A helix studded with carboxylates, running beside a strip of aliphatic and aromatic side chains, poses a mixed chemical problem: a binder has to cover the greasy surface without leaving the acids stripped of water and unpartnered. The site belongs to a plasmid stabilization system protein from the Bacteroidota/Chlorobiota group, and the binder is a nanobody.

Target sequence: MNFSIVWSEFAESQLDEIYDYYCGEVGKEFAAKFVKGIINEPNKLLTTPFIGQEEELLKGRKIQYRYLVYKNYKLIYSVDLDNGLIRIADVFDTRQNPPKIRRNK

Starting nanobody: DVQLVESGGGLVQAGGSLRLSCAASGFLIIIWDMYWGRQAPGKGREWVSGISGLDGPTYYADSVKGRFTISRDNAKNTLYLQMNNLKPEDTALYYCARSRIFYNELVYWGQGTQVTVSS

This is the structural model for those sequences.
């Protein structure tokens, strides 16, 4: 099965915030490398879409969500088998209060 | 809210130069792939130039290579297109755009700025 990765507008906006954060904390070169790492992490899902763990805090939703971990971030995603899509829904800082993960839809 | 506003167009004689600007708000241009396109009267949209995000490379259509230069000023959150040695066939509405991650489709557009090249 050939999958494509698509990012939600919300997940994309999280990348802007993450870039700004690391620019202020470390520097532009680090921030760029860090964000590139986040963007590339879902590529492993193209061959193994269900490798991520189920997100327990989003159970009960219509869509089953899973996550990958990159550094201190969860990349929240779902698998759309009918369309062959991996949908990145959020990039969530695990150091935040866990219930905030529900801010996504 | 993502917004793109083009400026710098106008009437110029063949052989002349113009610099187009695209002011972006609602996102950081350094992160995203950004593009310039154009549409001449009675024709479809034509891709002109692109710059990949996160210090990625620049790209140009064959028709503008060596004459046009894409660049950005991350501090001003502004994309530029330097157009040199302009030709009448460069006459078009020029617009900037941002894509989505891993999409071939341009999703956010500006309204465009008119460039008219006279002989």
């Amino acid at each position: 099965m050939n999958f494509s990765i698509v990012w939600s507008e919300f997940a994309e906006s999280q990348l802007d915030e993450i870039y700004d954060y690391y620019c202020g904390e470390v520097g532009k070169e680090f921030a760029a490398k860090f964000v590139k790492g986040i963007i590339n992490e879902p590529n492993k899902l193209l061959t193994t879409p269900f490798i991520g763990q189920e997100e327990e805090l989003l159970k009960g939703r219509k869509i089953q969500y899973r996550y990958l971990v990159y550094k201190n971030y969860k990349l929240i995603y779902s698998v759309d088998l009918d369309n062959g899509l991996i949908r990145i829904a959020d990039v969530f800082d695990t150091r935040q209060n866990p219930p905030k993960i529900r801010r996504n839809k | 809210d993502v917004q793109l506003v083009e400026s710098g167009g106008g009437l110029v004689q063949a052989g002349g130069s113009l610099r187009l600007s695209c002011a972006a708000s609602g996102f950081l241009i350094i992160i995203w792939d950004m593009y310039w396109g154009r549409q001449a009267p009675g024709k479809g949209r034509e891709w002109v130039s692109g710059i990949s995000g996160l210090d990625g490379p620049t790209y140009y259509a064959d028709s503008v290579k060596g004459r046009f230069t894409i660049s950005r000023d991350n501090a001003k959150n502004t994309l530029y297109l330097q157009m040199n040695n302009l030709k009448p066939e460069d006459t078009a509405l020029y617009y900037c755009a941002r894509s989505r991650i891993f999409y071939n489709e341009l999703v956010y557009w500006g309204q465009g700025t008119q460039v008219t090249v006279s002989s």

Numbering is sequential along each chain, with no antibody scheme. All structures here are computed, and every verdict on binding is a prediction from the modelled interface, not a measurement.

At the outset, the binder's CDR1 lies across the target's Glu12, Asp16 and Tyr19, and its CDR2 rests on Ala32 and Lys36. CDR3 meets target Glu9 and Glu12 and covers Ile5, Trp7 and Ile39. Each round edits the working design, the best so far.

Introduced together into CDR1 in round 1, Leu28 to Ile and Trp32 to Tyr are predicted to be neutral for binding. Ile28 still lies against target Asp16 and adds Tyr19. Tyr32, like the tryptophan, covers target Glu12 and hydrogen-bonds to Asp16, and it also bonds to the Glu12 backbone. The starting design stays.

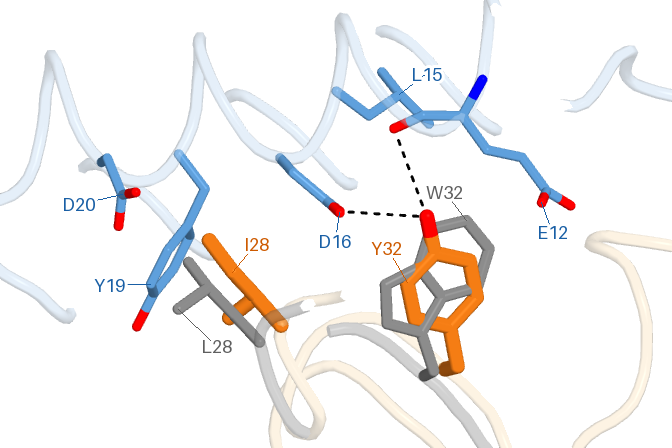
Trp32 to Tyr and Leu28 to Ile near target Glu12, Asp16 and Tyr19, with old side chains gray, new ones orange and target residues blue. Only one of the repeated predictions is pictured each time, with dashes for its possible hydrogen bonds; the text follows the consensus of the predictions, so the two can differ.

Swap in Gly26 to Val and Leu54 to Ser for round 2, and the nanobody ends up a far weaker predicted binder, with no reliable pose. Gly26 only grazes target Asp16, whereas Leu54 in CDR2 leans on target Ala32 and Lys36. A small polar serine plausibly cannot replace that packing, though losing glycine's flexibility could also hurt.

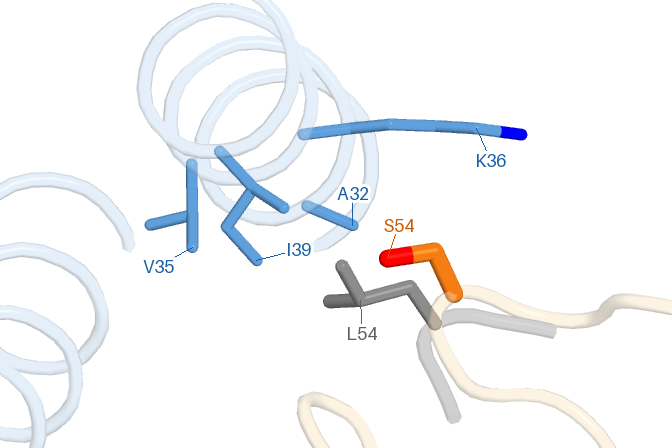
Leu54 to Ser beside target Ala32, Val35 and Lys36.

The round 3 sequence, containing Phe27 to Tyr, Trp32 to Asn and Ile101 to Met, is predicted to bind far more loosely and cannot be placed with confidence. Asparagine offers much less surface than the indole covering target Glu12, and a flexible methionine may fit target Trp7 and Ile39 less well than isoleucine. No single edit can be blamed.

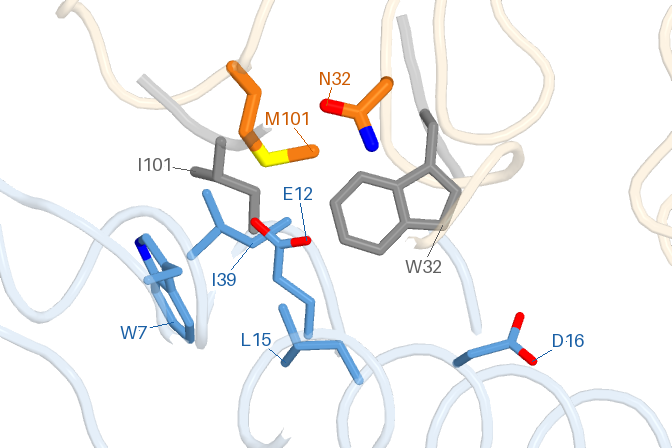
Ile101 to Met and Trp32 to Asn near target Trp7, Glu12, Asp16 and Ile39.

In round 4, the expected effect on affinity of Trp32 to Arg with Tyr103 to Gln is beneficial. Arg32 replaces ring packing and a hydrogen bond with salt bridges to target Glu12 and Asp16, although binder Arg100 lets go of Glu12. In CDR3, Gln103 touches target Val6, where the tyrosine had no lasting partner. Either edit may be responsible, and both enter the working design.

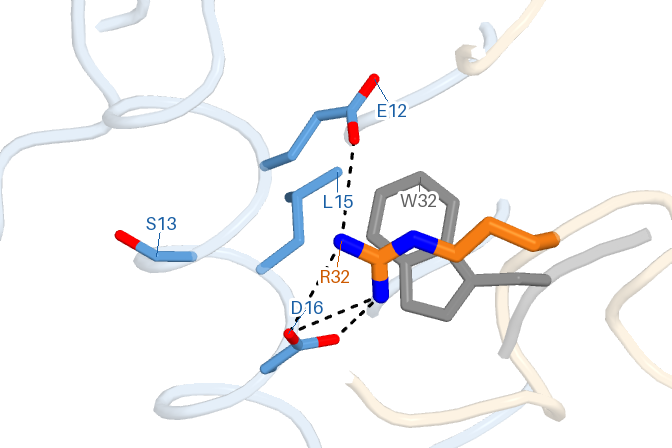
Trp32 to Arg beside target Glu12 and Asp16.

Introduced alone in round 5, Leu28 to Thr is a large setback for predicted binding. Leucine spans target Asp16 and Tyr19, and threonine is probably too short to stand in, though there is no trustworthy pose to inspect.

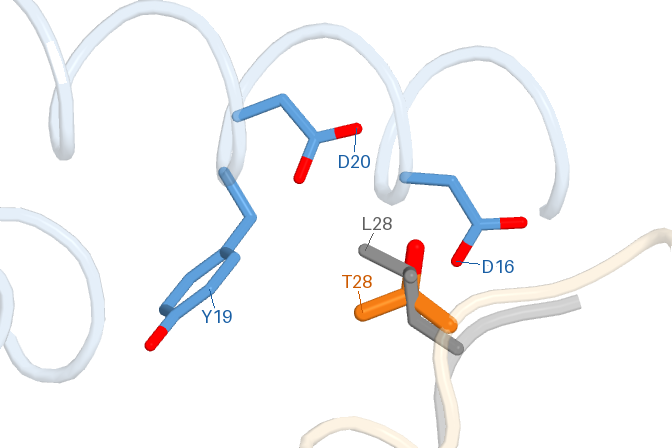
Leu28 to Thr near target Asp16, Tyr19 and Asp20.

Swap in Phe27 to Tyr and Ile31 to Glu for round 6, and predicted binding ends up far weaker, with the placement uncertain. Phe27 hardly reaches the target, but Ile31 nestles against target Leu15, Asp16 and Val35. A carboxylate among hydrophobic groups and next to another acid is the likelier culprit.

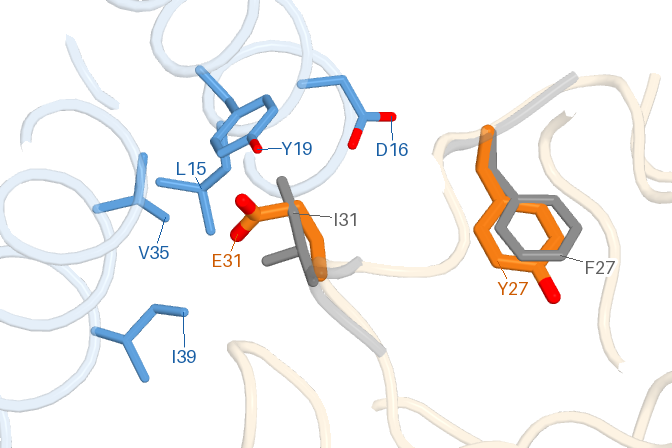
Ile31 to Glu and Phe27 to Tyr, laid onto the earlier design's pose, near target Leu15, Asp16 and Val35.

The round 7 sequence, containing Leu28 to Arg, is expected to bind about as tightly as the working design. Arg28 gives up target Tyr19 but stays against Asp16, adding a backbone hydrogen bond there and a salt bridge to Asp20. These seem to offset the lost packing, and Leu28 stays.

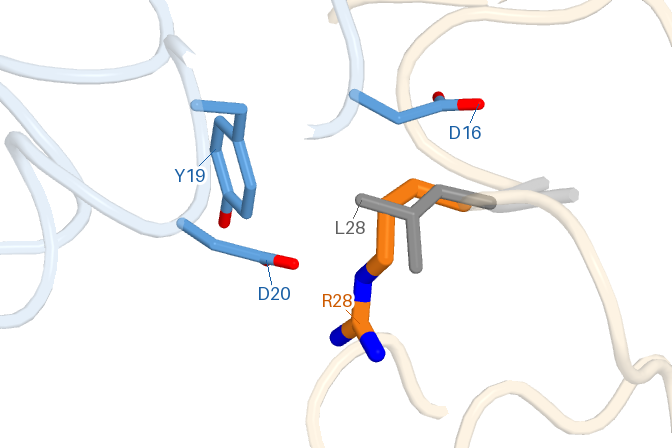
Leu28 to Arg near target Asp16, Tyr19 and Asp20.

In round 8, the modelled effect on affinity of Arg32 to His with Arg98 to Asp is severely detrimental, and no dependable complex emerges. Both arginines pair with target Glu12, and Arg32 also with Asp16. A mostly neutral histidine would likely forfeit those bridges, while an aspartate in CDR3 would turn attraction into repulsion.

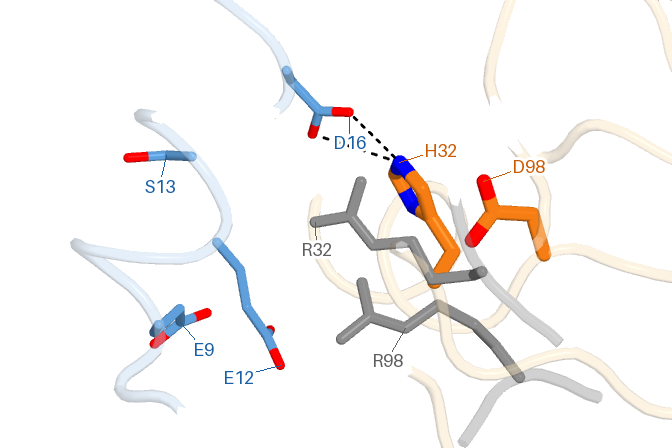
Arg32 to His and Arg98 to Asp near target Glu9, Glu12 and Asp16.

Introduced into CDR1 in round 9, Ile30 to Val is a predicted improvement for binding. The smaller side chain still rests on target Tyr19, and binder Arg100 regains its salt bridge to target Glu12. The local contact does not explain the gain, though the trim may let the loops settle better. Val30 is carried forward.

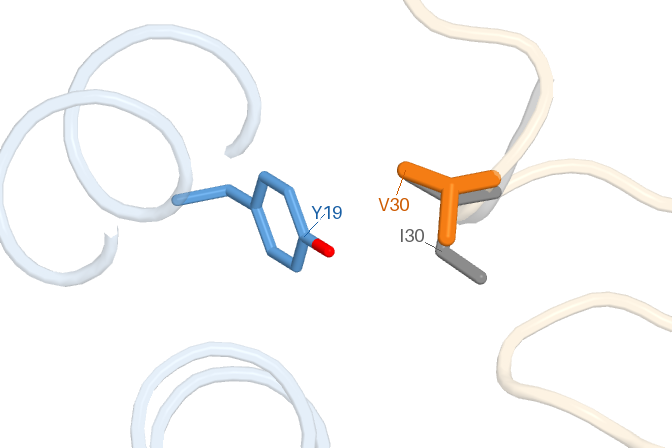
Ile30 to Val beside target Tyr19.

Swap in Leu28 to Thr for round 10, now alongside Val30, and the nanobody again ends up a far weaker predicted binder, without a credible pose. Leucine's reach across target Asp16 and Tyr19 still appears to matter.

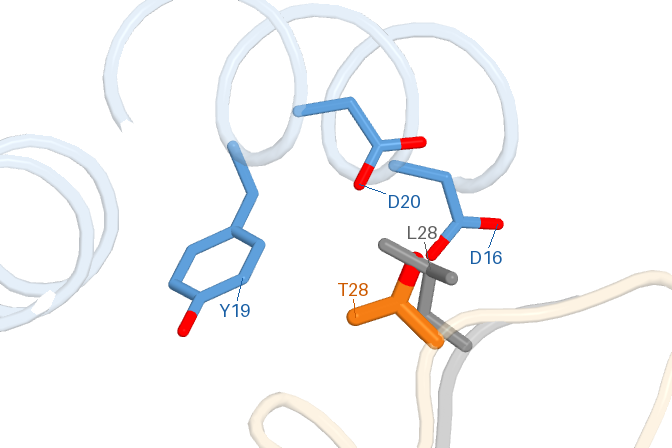
Leu28 to Thr beside target Asp16, Tyr19 and Asp20.

The round 11 sequence, containing Leu28 to Thr and Arg32 to Tyr, is computed to bind far more loosely. Thr28 keeps target Tyr19 but loses Asp16. Tyr32 exchanges the salt bridges to target Glu12 and Asp16 for packing and hydrogen bonds. Given its showing alone, threonine is the stronger suspect.

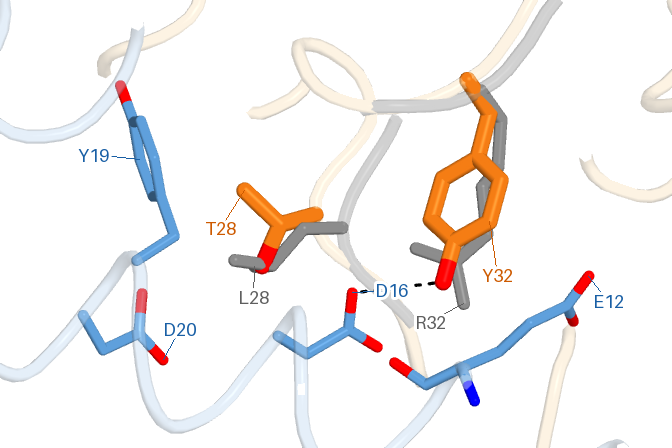
Arg32 to Tyr and Leu28 to Thr near target Glu12, Asp16 and Tyr19.

In round 12, the expected effect on affinity of Leu28 to Thr, Ile31 to Val and Arg32 to Tyr is detrimental. Tyr32 sits as in the previous round, while Thr28 holds target Asp16 and leaves Tyr19. Val31 withdraws from target Leu15 and Asp16, keeping only Tyr19. The loss is milder than in round 11, which suggests that valine helps in this setting, but the working design stands.

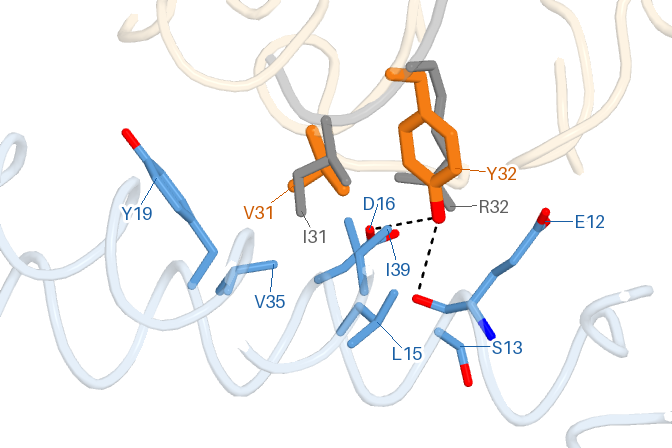
Ile31 to Val and Arg32 to Tyr near target Glu12, Leu15, Asp16 and Tyr19.

Introduced in round 13, Phe27 to Tyr and Leu28 to Tyr are a setback for predicted binding. Position 27 remains at the fringe. Tyr28 keeps leucine's partners, target Asp16 and Tyr19, and adds hydrogen bonds involving Asp16 and Asp20. These richer contacts do not account for the loss.

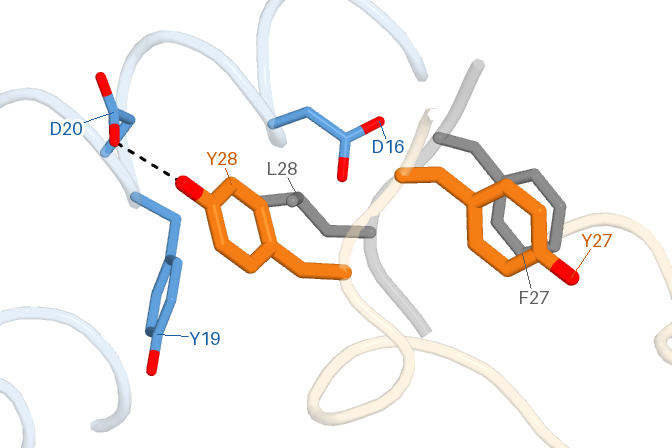
Leu28 to Tyr and Phe27 to Tyr near target Asp16, Tyr19 and Asp20.

Swap in Leu28 to Lys, Arg32 to Tyr and Phe102 to Gly for round 14, and the nanobody ends up a stronger predicted binder. Lys28 trades target Tyr19 for a salt bridge to Asp20, and Tyr32 replaces arginine's bridges with packing and hydrogen bonds at target Glu12 and Asp16. In CDR3, Gly102 gives up the ring's contact with target Ile39, which is apparently dispensable here. The credit cannot be divided, and all three edits are kept.

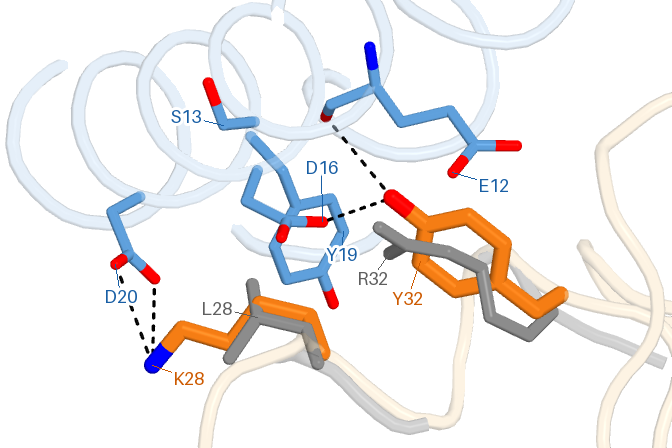
Leu28 to Lys and Arg32 to Tyr near target Glu12, Asp16 and Asp20.

The round 15 sequence, containing Leu54 to Met and Arg100 to Tyr, is predicted to bind much more loosely. Met54 retains target Ala32, Val35 and Lys36 and adds Tyr19. Tyr100 finds no stable partner where arginine lay against target Glu9 and paired with Glu12, and binder Tyr32 loses its hydrogen bond to target Asp16. The missing arginine looks the more probable cause.

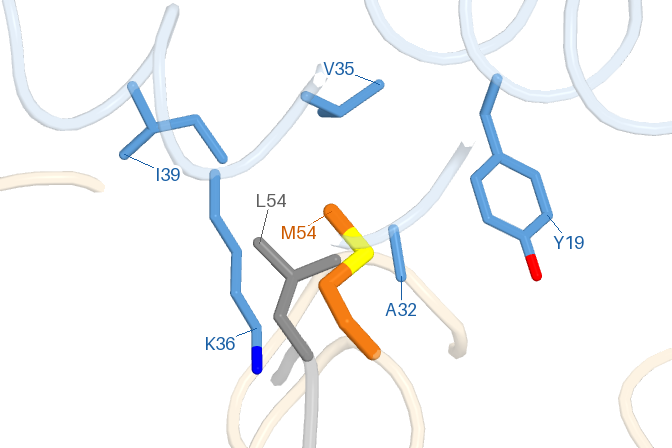
Leu54 to Met near target Tyr19, Ala32, Val35 and Lys36.

In round 16, the expected effect on affinity of Lys28 to Leu with Ile31 to Val is beneficial. Leu28 surrenders the bridge to target Asp20 but makes a backbone hydrogen bond with Asp16. Val31 releases target Leu15, Asp16 and Val35 and keeps Tyr19. Meanwhile binder Ile101 reaches target Leu15 and binder Leu54 reaches target Tyr19, so a slimmer CDR1 may let the other loops close in. Both edits are kept.

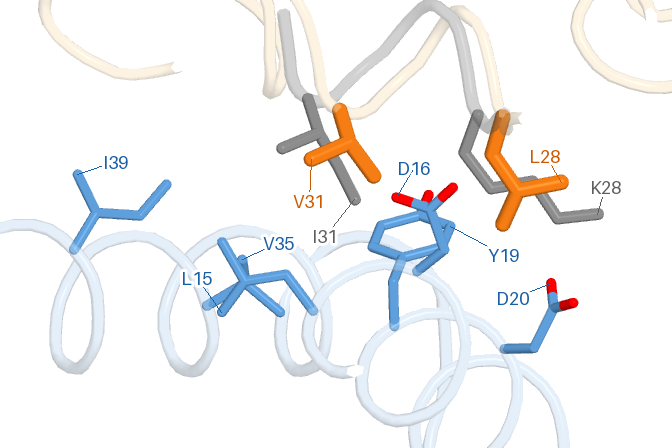
Ile31 to Val and Lys28 to Leu near target Leu15, Asp16, Tyr19 and Asp20.

This design is the best of the run and is predicted to bind far better than the start, through a confidently modelled interface. Its net edits are Ile30 to Val, Ile31 to Val, Trp32 to Tyr, Phe102 to Gly and Tyr103 to Gln.

Final nanobody: DVQLVESGGGLVQAGGSLRLSCAASGFLIVVYDMYWGRQAPGKGREWVSGISGLDGPTYYADSVKGRFTISRDNAKNTLYLQMNNLKPEDTALYYCARSRIGQNELVYWGQGTQVTVSS

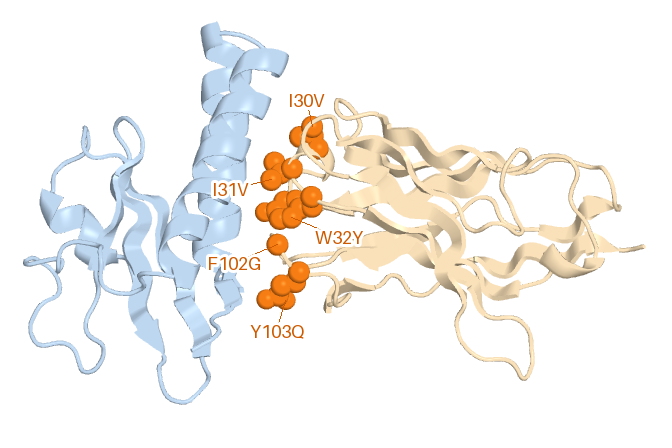
The whole final complex, with the target pale blue, the binder pale orange and the side chains that differ from the start as orange spheres.

For this target, the predictions favor positive charge facing its Glu9 and Glu12, supplied by binder Arg98 and Arg100, with Tyr108 hydrogen-bonding to Glu9. Binder position 32 should engage both target Glu12 and Asp16, as tyrosine or arginine does. The hydrophobic strip is best served by compact valines at 30 and 31 against target Tyr19, leucine at 54 against target Ala32, Val35 and Lys36, and isoleucine at 101 against target Trp7, Leu15 and Ile39. Position 28 suits leucine and tolerates a long cation that reaches target Asp20, while 102 need not be aromatic.

The predictions argue most clearly against threonine at 28. On the weaker evidence of combined edits, they also disfavor acids at 31 or 98, asparagine or histidine at 32, serine at 54, tyrosine at 27 or 28, and giving up Arg100.